The target is AF_2093, an uncharacterized protein from the archaeon Archaeoglobus fulgidus, and the binder is an antibody Fv.

Target sequence: MDVEIVEELSKMLAGRKAVTEEEIRRKAIRCALKIMGARLVGIDAELIEDVTCSLIDCPITLKSLHFSEKVKIGDVLFYHPHVIKPEKEDFEQAYFEYKQSKKFLDAFDIMREVTDRFFEGYEAEGRYMRKYTKDGRNYYAFFSTIDDTFEDVDIHLRMVDEVDGDYVVIVPTENELNPFLKFFKQYSEDAKRAGLKIWVVNPDEKTIDPFIGYPKDFRLLKGFKN

Starting design: VH: EVQLVESGGGLVKPGGSLRLSCAASGFTFRGYWMSWVRQAPGKGLEWVGRIKTKHDGGTTDYAAPVKGRFTISRDDSKNTLYLQMNSLKTEDTAVYYCTRSYDFVKGMPLSYWGQGTLVTVSS VL: DIVMTQSPDSLAVSLGERATINCKSSQSVLYSSDEQNYLAWYQQKPGQPPKLLMYWASELEKGVPDRFSGSGSGAEFTLTISSLQAEDVAIYYCQQYYSTYTFGGGTKVEIK

Predicted structure:
């Protein structure tokens, strides 16, 4: 389980000479979804920490990348493999990924708070995949970004059929509309046909709005705009 | 391979206006901050200004001598950086270089430069 | 603004000899959080744009010969060419990138 996720994450990071812990954590969550699916609900918080640490501190497989060396540039801590000296361009790539990862991680608690409020009265379980249950109805919420959701669309389409209930991806707002327009143009019809839902949280306003799909239970519609 | 090609330079009278362009290729233009640097004939290098990415707010900063007269803009769909120069003065006479900047903590050095375009401001 | 001052304005050096260029900033360009000096060196030949030689005071840009070296910290920096070659005839600029960008006045290096 941990080994499979670490190996998948190592493939995702293949060729990288510099990364941050934040990027590793964000991508570990995506790899964990790919490998575990709905099973994430019960164990995901500790699993993500263990996977993240295994790439930096104590590798659990010979096939794992190991970013054992660290260097601080500005206020950001970077990691790189032993005996590899990253070049300026490698740090630039890592910093680009760091900004995306930090934005997601900083917004995560607020997205969860807003989503919990939307599902007021439901029993909630899990961290990065959060299951909401009431009267035998289940909603599975996975927290991500719109750019990562674009890259992982096939995984999310599979999850719609895999979960016992409804599946929704929760993403934060972006500084520009382009990522949402890109997803809409390429995947909106496939997502609607499959029943994939994508809802957007504004972390500053603490609002949630549908981008793709509405809940089947129309009583939940009042939760939008509030 | 990264390429930056400036154009739009020429002769202009004091008080006039001119618009420079920089065509970018070989990299994801929308992901980078961009700068203009100028060099008066026989003189040193002087930073003119910078524009951030839309992701980082799309804002601009200018050196004091050009603030209020010059405007930097970008068109990410055309991979093009612009410098609009108004109220030109003879001391604005220079070769203008387009450079790729980067938002990296405190900053990054200017690794990629165009060949430059000459602007001459003369009566 | 951080003012960058170079010395000398020009330098004549025999082929194979050492060339030394100094750069002084009006305030420190050392960031205490990472202990890095935000200083770069550029080479400019006639009719060409500047070429980055060095960043973080002493890190060589890819493809730059190792006869170039940088030293110094805080507010005082030195570029050294250990054995001057004919192709090293150029104007050299230091630049701070600690807070926006400011260039030194340049140092012209010639063969004696």
């Amino acid at each position: 389980m941990d080994v499979e996720i670490v190996e998948e994450l190592s493939k995702m990071l293949a060729g990288r000479k510099a990364v941050t812990e934040e990027e590793i954590r964000r991508k570990a969550i995506r790899c964990a979804l790919k490998i575990m699916g709905a099973r994430l609900v019960g164990i995901d918080a500790e699993l993500i920490e263990d996977v993240t640490c295994s790439l930096i501190d104590c590798p659990i497989t010979l096939k794992s990348l190991h970013f054992s060396e660290k260097v601080k540039i500005g206020d950001v801590l970077f990691y790189h493999p032993h005996v590899i000296k990253p070049e300026k361009e490698d740090f630039e790539q890592a910093y680009f990924e760091y900004k995306q990862s930090k934005k997601f991680l900083d917004a995560f608690d607020i997205m969860r708070e807003v989503t919990d409020r939307f599902f007021e009265g439901y029993e909630a379980e899990g961290r990065y995949m959060r299951k909401y249950t009431k009267d035998g109805r289940n909603y599975y919420a996975f927290f991500s970004t719109i750019d990562d959701t674009f890259e992982d669309v096939d995984i999310h389409l599979r999850m719609v059929d895999e979960v016992d209930g409804d599946y929704v991806v929760i993403v934060p707002t972006e500084n520009e509309l382009n990522p949402f327009l890109k997803f809409f143009k390429q995947y909106s019809e496939d997502a609607k046909r499959a029943g994939l839902k994508i809802w957007v949280v504004n972390p500053d306003e603490k609002t949630i709005d549908p981008f793709i799909g509405y809940p089947k239970d129309f009583r939940l519609l009042k939760g939008f705009k509030n | 391979e990264v390429q930056l090609v400036e154009s739009g330079g020429g002769l202009v009278k004091p008080g006039g206006s001119l618009r420079l362009s920089c065509a970018a290729s070989g990299f994801t233009f929308r992901g980078y901050w961009m700068s203009w640097v100028r060099q008066a004939p026989g003189k040193g290098l002087e930073w003119v200004g910078r524009i951030k990415t839309k992701h980082d707010g799309g804002t601009t900063d200018y050196a004091a001598p050009v603030k209020g007269r010059f405007t930097i803009s970008r068109d990410d769909s055309k991979n093009t950086l612009y410098l609009q120069m108004n109220s030109l003065k003879t001391e604005d006479t220079a070769v203008y270089y387009c450079t790729r900047s980067y938002d990296f903590v405190k900053g990054m050095p200017l690794s990629y430069w165009g060949q430059g375009t000459l602007v001459t401001v003369s009566s | 603004d951080i003012v960058m001052t170079q010395s000398p304005d020009s330098l004549a050096v025999s082929l194979g000899e050492r060339a030394t260029i100094n750069c002084k900033s009006s305030q420190s360009v050392l960031y205490s959080s990472d202990e890095q000096n935000y200083l770069a060196w550029y080479q400019q030949k006639p009719g060409q744009p500047p070429k980055l030689l060095m960043y973080w005071a002493s890190e060589l840009e890819k493809g730059v010969p190792d006869r170039f070296s940088g030293s110094g910290s805080g507010a005082e920096f030195t570029l050294t060419i250990s054995s001057l070659q004919a192709e090293d005839v150029a104007i050299y600029y230091c630049q701070q990138y600690y807070s926006t960008y400011t260039f030194g006045g340049g140092t012209k290096v010639e063969i004696k």

Numbering runs sequentially along each chain. Binder residues are labelled VH or VL, and all others belong to the target.

The site combines a strand and loop at Val71 to Val76 with a helix face from Lys88 to Lys99, where charged side chains surround Phe91, Tyr95 and Phe96. Loop residues Lys85, Glu87, Asn175 and Glu176 complete it. All structures and outcomes here are computed, and none has been tested experimentally.

## Mutant 1: VH S111L

Compared with the starting design, VH S111L is predicted to give much looser binding. VH Ser111, in CDR-H3, only grazes the target's Lys88. With leucine there, no reliable pose emerges. A greasy side chain may suit this charged neighbourhood poorly, though no trustworthy contacts are available to confirm it.

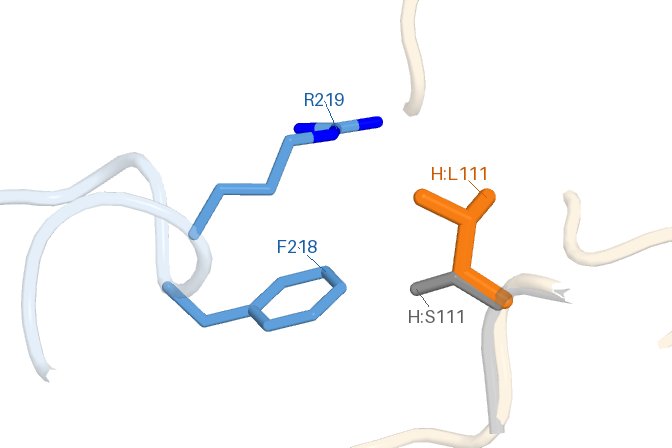
VH S111L near target Phe218 and Arg219, with the old binder laid onto the new pose, the old side chain gray, the new one orange and target residues blue. Here and below, any dashes link polar atoms that lie close in one sampled model; a bond that most other predictions lack is treated as absent in the text.

## Mutant 2: VH V105M

Checked in silico, VH V105M looks like a major downgrade. The CDR-H3 valine rests against the target's Ile73, Gly74 and Tyr95, while the methionine version cannot be placed with confidence. A long, flexible chain may replace that packing poorly in this background, but the cause is uncertain.

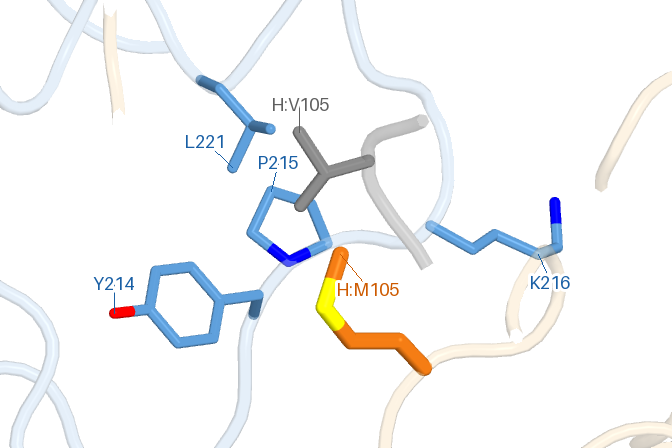
VH V105M, with the old binder laid onto the new pose and target Tyr214, Pro215, Lys216 and Leu221 drawn.

## Mutant 3: VH S111N

The VH S111N variant seems, as modelled, to bind far less strongly than the starting design. The serine's glancing contact with Lys88 again gives way to an uncertain pose, so polarity alone is apparently not enough here.

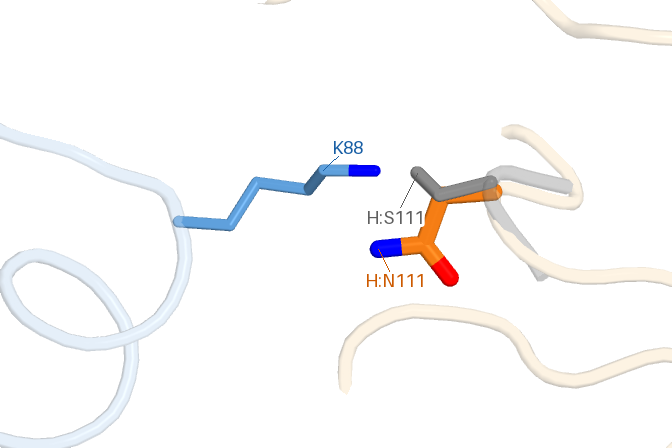
VH S111N beside target Lys88, with the old binder laid onto the new pose.

## Mutant 4: VH S111D

The short version for VH S111D: much better predicted binding, and it becomes the working design. Where serine hardly reached Lys88, aspartate forms a salt bridge with it. Asparagine is nearly the same size, so the negative charge is probably what matters, even with the target's Glu89 and Glu92 close by.

Elsewhere, VL Lys62 pairs with Glu87 and VH Val105 meets Val76. The salt bridges from VH Asp56 to Lys99 and VH Arg100 to Glu92 are lost, as is a backbone hydrogen bond between VH His55 and Asn175.

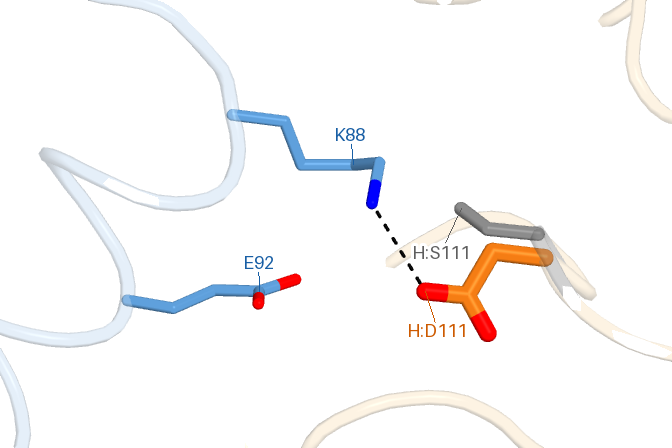
VH S111D with target Lys88 and Glu92.

## Mutant 5: VH M108Y/VL S33N

With VH M108Y/VL S33N in place, the binder is expected to bind about as well as the working design, and neither mutation is kept. The CDR-H3 tyrosine retains methionine's packing against Lys88 and Glu92, adding hydrogen bonds to the Lys88 backbone and to Glu92. In CDR-L1, VL Asn33 keeps serine's bond to the Gly74 backbone and adds one to Lys72.

Losses may offset these gains: the salt bridge from VH Asp103 to Lys99 disappears, along with some helix packing by VH Phe104 and VH Pro109.

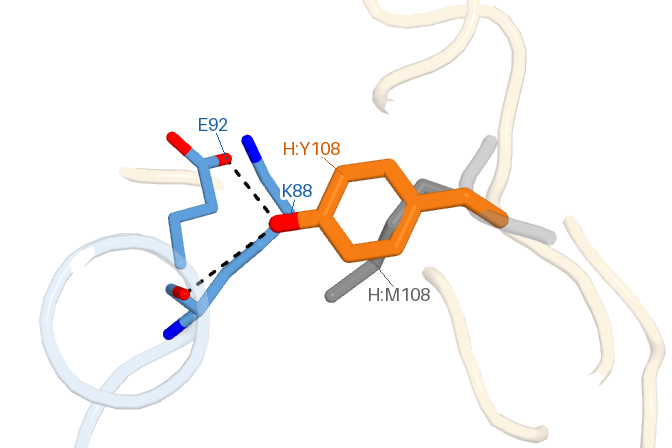
VH M108Y with target Lys88 and Glu92.

## Mutant 6: VH H55Q/M108Y

Set against the working design, VH H55Q/M108Y produces roughly equivalent computed binding and is not carried forward. In CDR-H2, VH His55 leans on Lys99, whereas glutamine only brushes Lys99 and Asn175. The tyrosine makes the same hydrogen bonds as before, and the same neighbouring contacts are lost. In both tyrosine mutants, extra hydrogen bonds bring no net predicted gain.

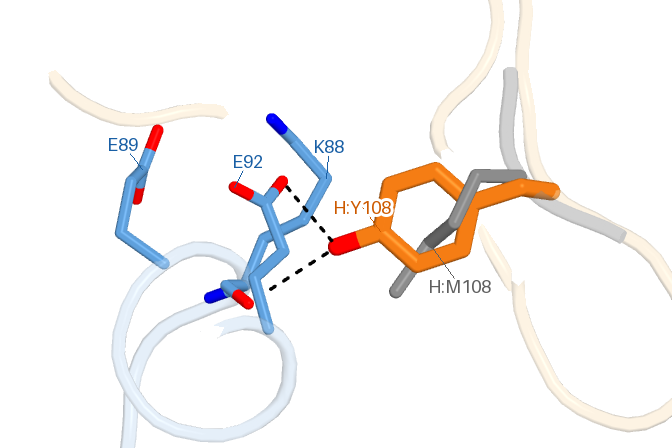
VH M108Y with target Lys88, Glu89 and Glu92.

## Mutant 7: VH M108H

In silico, VH M108H looks like a downgrade from the working design. Histidine hydrogen-bonds to Glu92 but gives up methionine's packing against Lys88 and Glu92. VH Pro109 and VL Tyr55 also lose contacts with Lys88, although VH His55 gains some with Asn175. The likely lesson is that one polar bond cannot replace close packing on this part of the helix.

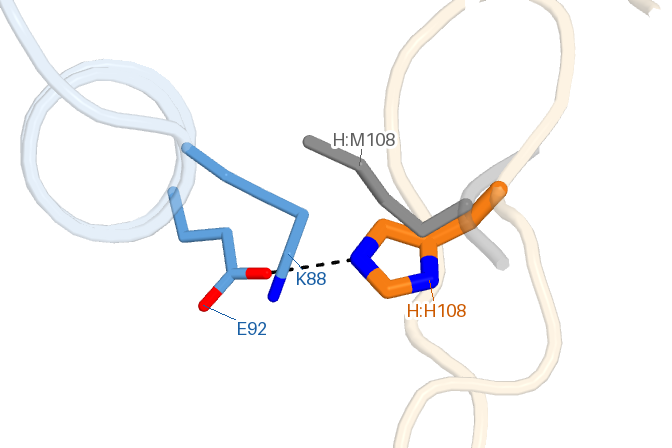
VH M108H with target Lys88 and Glu92.

## Mutant 8: VH H55E/M108W

It seems from the prediction that VH H55E/M108W binds more strongly, and both mutations join the working design. Glutamate turns histidine's packing against Lys99 into a salt bridge. Tryptophan covers Lys88 and Glu92 as methionine did, extends to Phe91 and hydrogen-bonds to Glu92. VH Lys54 also gains a salt bridge with Glu176.

An acid suits the lysine, and a broad ring with an NH donor suits a partly aromatic, partly charged surface. Because the mutations arrive together, neither can take the credit alone.

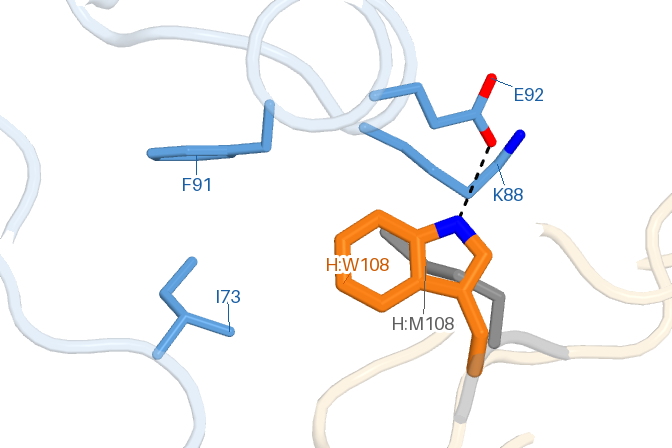
VH M108W with target Ile73, Lys88, Phe91 and Glu92.

## Mutant 9: VH W108K

In brief, VH W108K means far worse predicted binding, so tryptophan stays. Its ring lies across Lys88, Phe91 and Glu92, while the lysine version has no dependable pose. Lysine could in principle pair with Glu92, but losing the ring and putting a positive charge near Lys88 probably cost more.

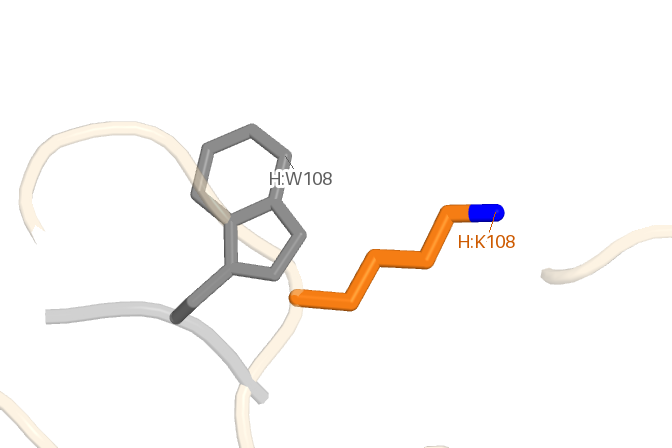
VH W108K, with the old binder laid onto the new pose.

## Mutant 10: VH V105R

With VH V105R in place, modelled binding is about the same, and the working design keeps valine. By now that valine packs only against Tyr95. Arginine scarcely reaches Tyr95, while VL Tyr31 gains packing against Asp75. A long side chain is tolerated in this background, so size alone is unlikely to explain the earlier methionine result.

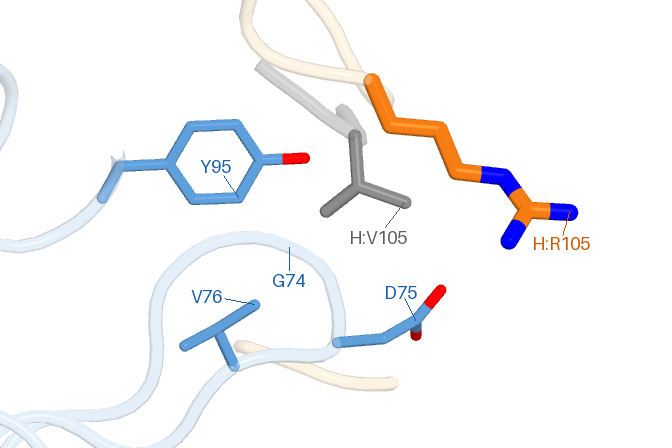
VH V105R with target Gly74, Asp75, Val76 and Tyr95.

## Mutant 11: VH V105H

Relative to the working design, VH V105H produces tighter predicted binding and is kept. In place of valine's packing against Tyr95, histidine lies on Gly74 and Asp75 and hydrogen-bonds to Tyr95 and to both the side chain and backbone of Asp75. Its compact polar ring appears well suited to linking the target's loop and helix. VH Trp108 and VL Gln36 also pick up Ile73, while VH Phe104 leaves Phe78.

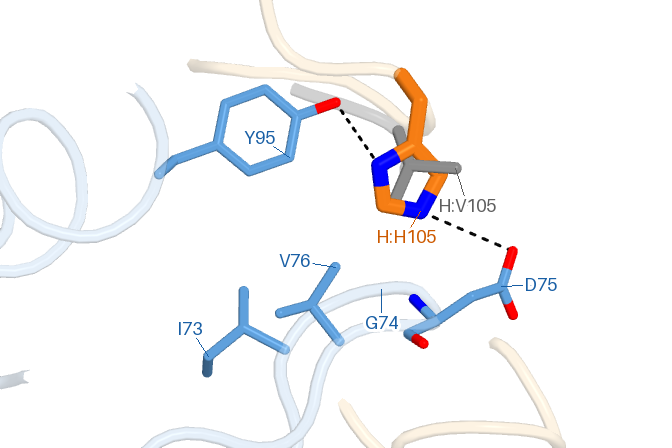
VH V105H with target Ile73, Gly74, Asp75, Val76 and Tyr95.

## Mutant 12: VL D34Q

Checked computationally, VL D34Q looks like a large step down from the working design. The CDR-L1 aspartate sits against Lys72, Ile73 and Gly74 and hydrogen-bonds to the Gly74 backbone. Glutamine keeps that bond but loses Ile73, and VH His105 loses its Gly74 packing and its bond to the Asp75 backbone. The longer side chain may disturb how both chains meet this loop, though the missing charge could also matter.

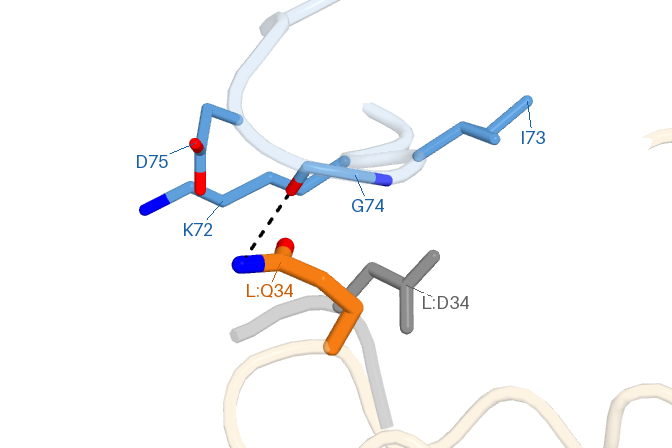
VL D34Q with target Lys72, Ile73, Gly74 and Asp75.

## Mutant 13: VL D34E

The VL D34E variant appears, by computation, to bind far less strongly than the working design, so aspartate stays. Glutamate preserves the charge and the Gly74 backbone bond but loses packing against Lys72, and VH His105 drops a hydrogen bond to Asp75. Both replacements are one carbon longer than aspartate, and both cost VH Phe104 its Gly74 contact, which suggests that length is the main constraint.

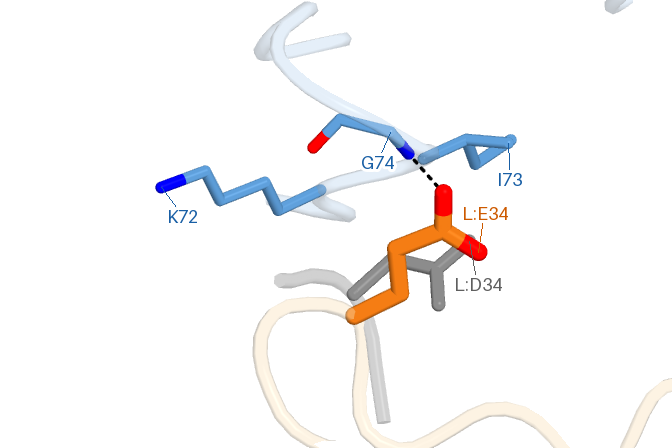
VL D34E with target Lys72, Ile73 and Gly74.

## Mutant 14: VH D103Y/VL E59Q

The short version for VH D103Y/VL E59Q: likely no change in predicted binding, and neither is adopted. VH Tyr103 trades aspartate's salt bridge with Lys99 for packing against Tyr95. In CDR-L2, VL Gln59 trades glutamate's salt bridge with Lys85 for a hydrogen bond to the Pro86 backbone. The exchanges may each be neutral, or they may cancel.

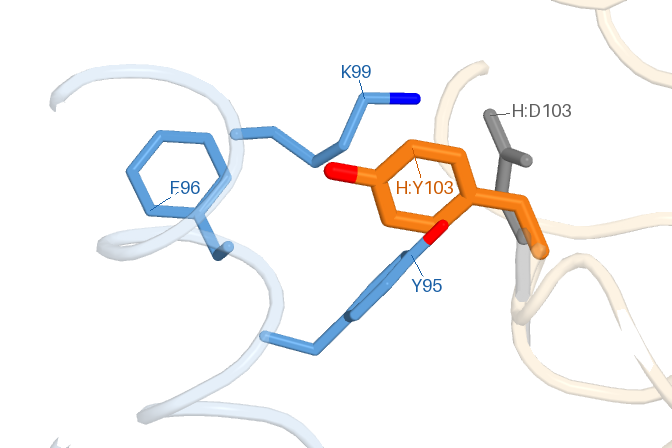
VH D103Y with target Tyr95, Phe96 and Lys99.

## The best design and what the target wants

The best design is mutant 11, which carries VH H55E/V105H/M108W/S111D with VL unchanged. It is predicted to bind far better than the start, with a confidently modelled interface.

Final design: VH: EVQLVESGGGLVKPGGSLRLSCAASGFTFRGYWMSWVRQAPGKGLEWVGRIKTKEDGGTTDYAAPVKGRFTISRDDSKNTLYLQMNSLKTEDTAVYYCTRSYDFHKGWPLDYWGQGTLVTVSS VL: DIVMTQSPDSLAVSLGERATINCKSSQSVLYSSDEQNYLAWYQQKPGQPPKLLMYWASELEKGVPDRFSGSGSGAEFTLTISSLQAEDVAIYYCQQYYSTYTFGGGTKVEIK

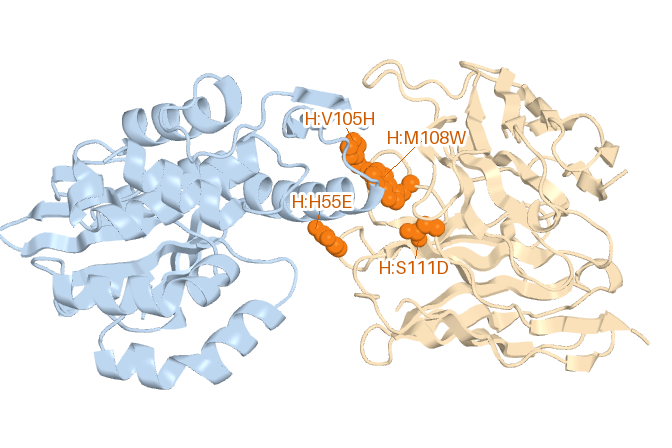
The whole final complex, with the target pale blue, the binder pale orange and side chains that differ from the start as orange spheres.

Along the helix, the predictions favor acids facing the target's lysines, most clearly VH Asp111 at Lys88. They also favor broad packing by VH Trp108 across Lys88, Phe91 and Glu92, together with VH Glu55 at Lys99. At the Ile73 to Asp75 stretch, they favor a compact hydrogen-bonding ring at VH 105 and a short aspartate at VL 34, supported by aromatic packing from VH Phe104, VL Tyr31 and VL Trp56.

They argue against leucine or asparagine at VH 111, histidine or lysine at VH 108, glutamine or glutamate at VL 34 and, at least in the starting background, methionine at VH 105. A new hydrogen bond is best judged alongside the packing and salt bridges lost around it.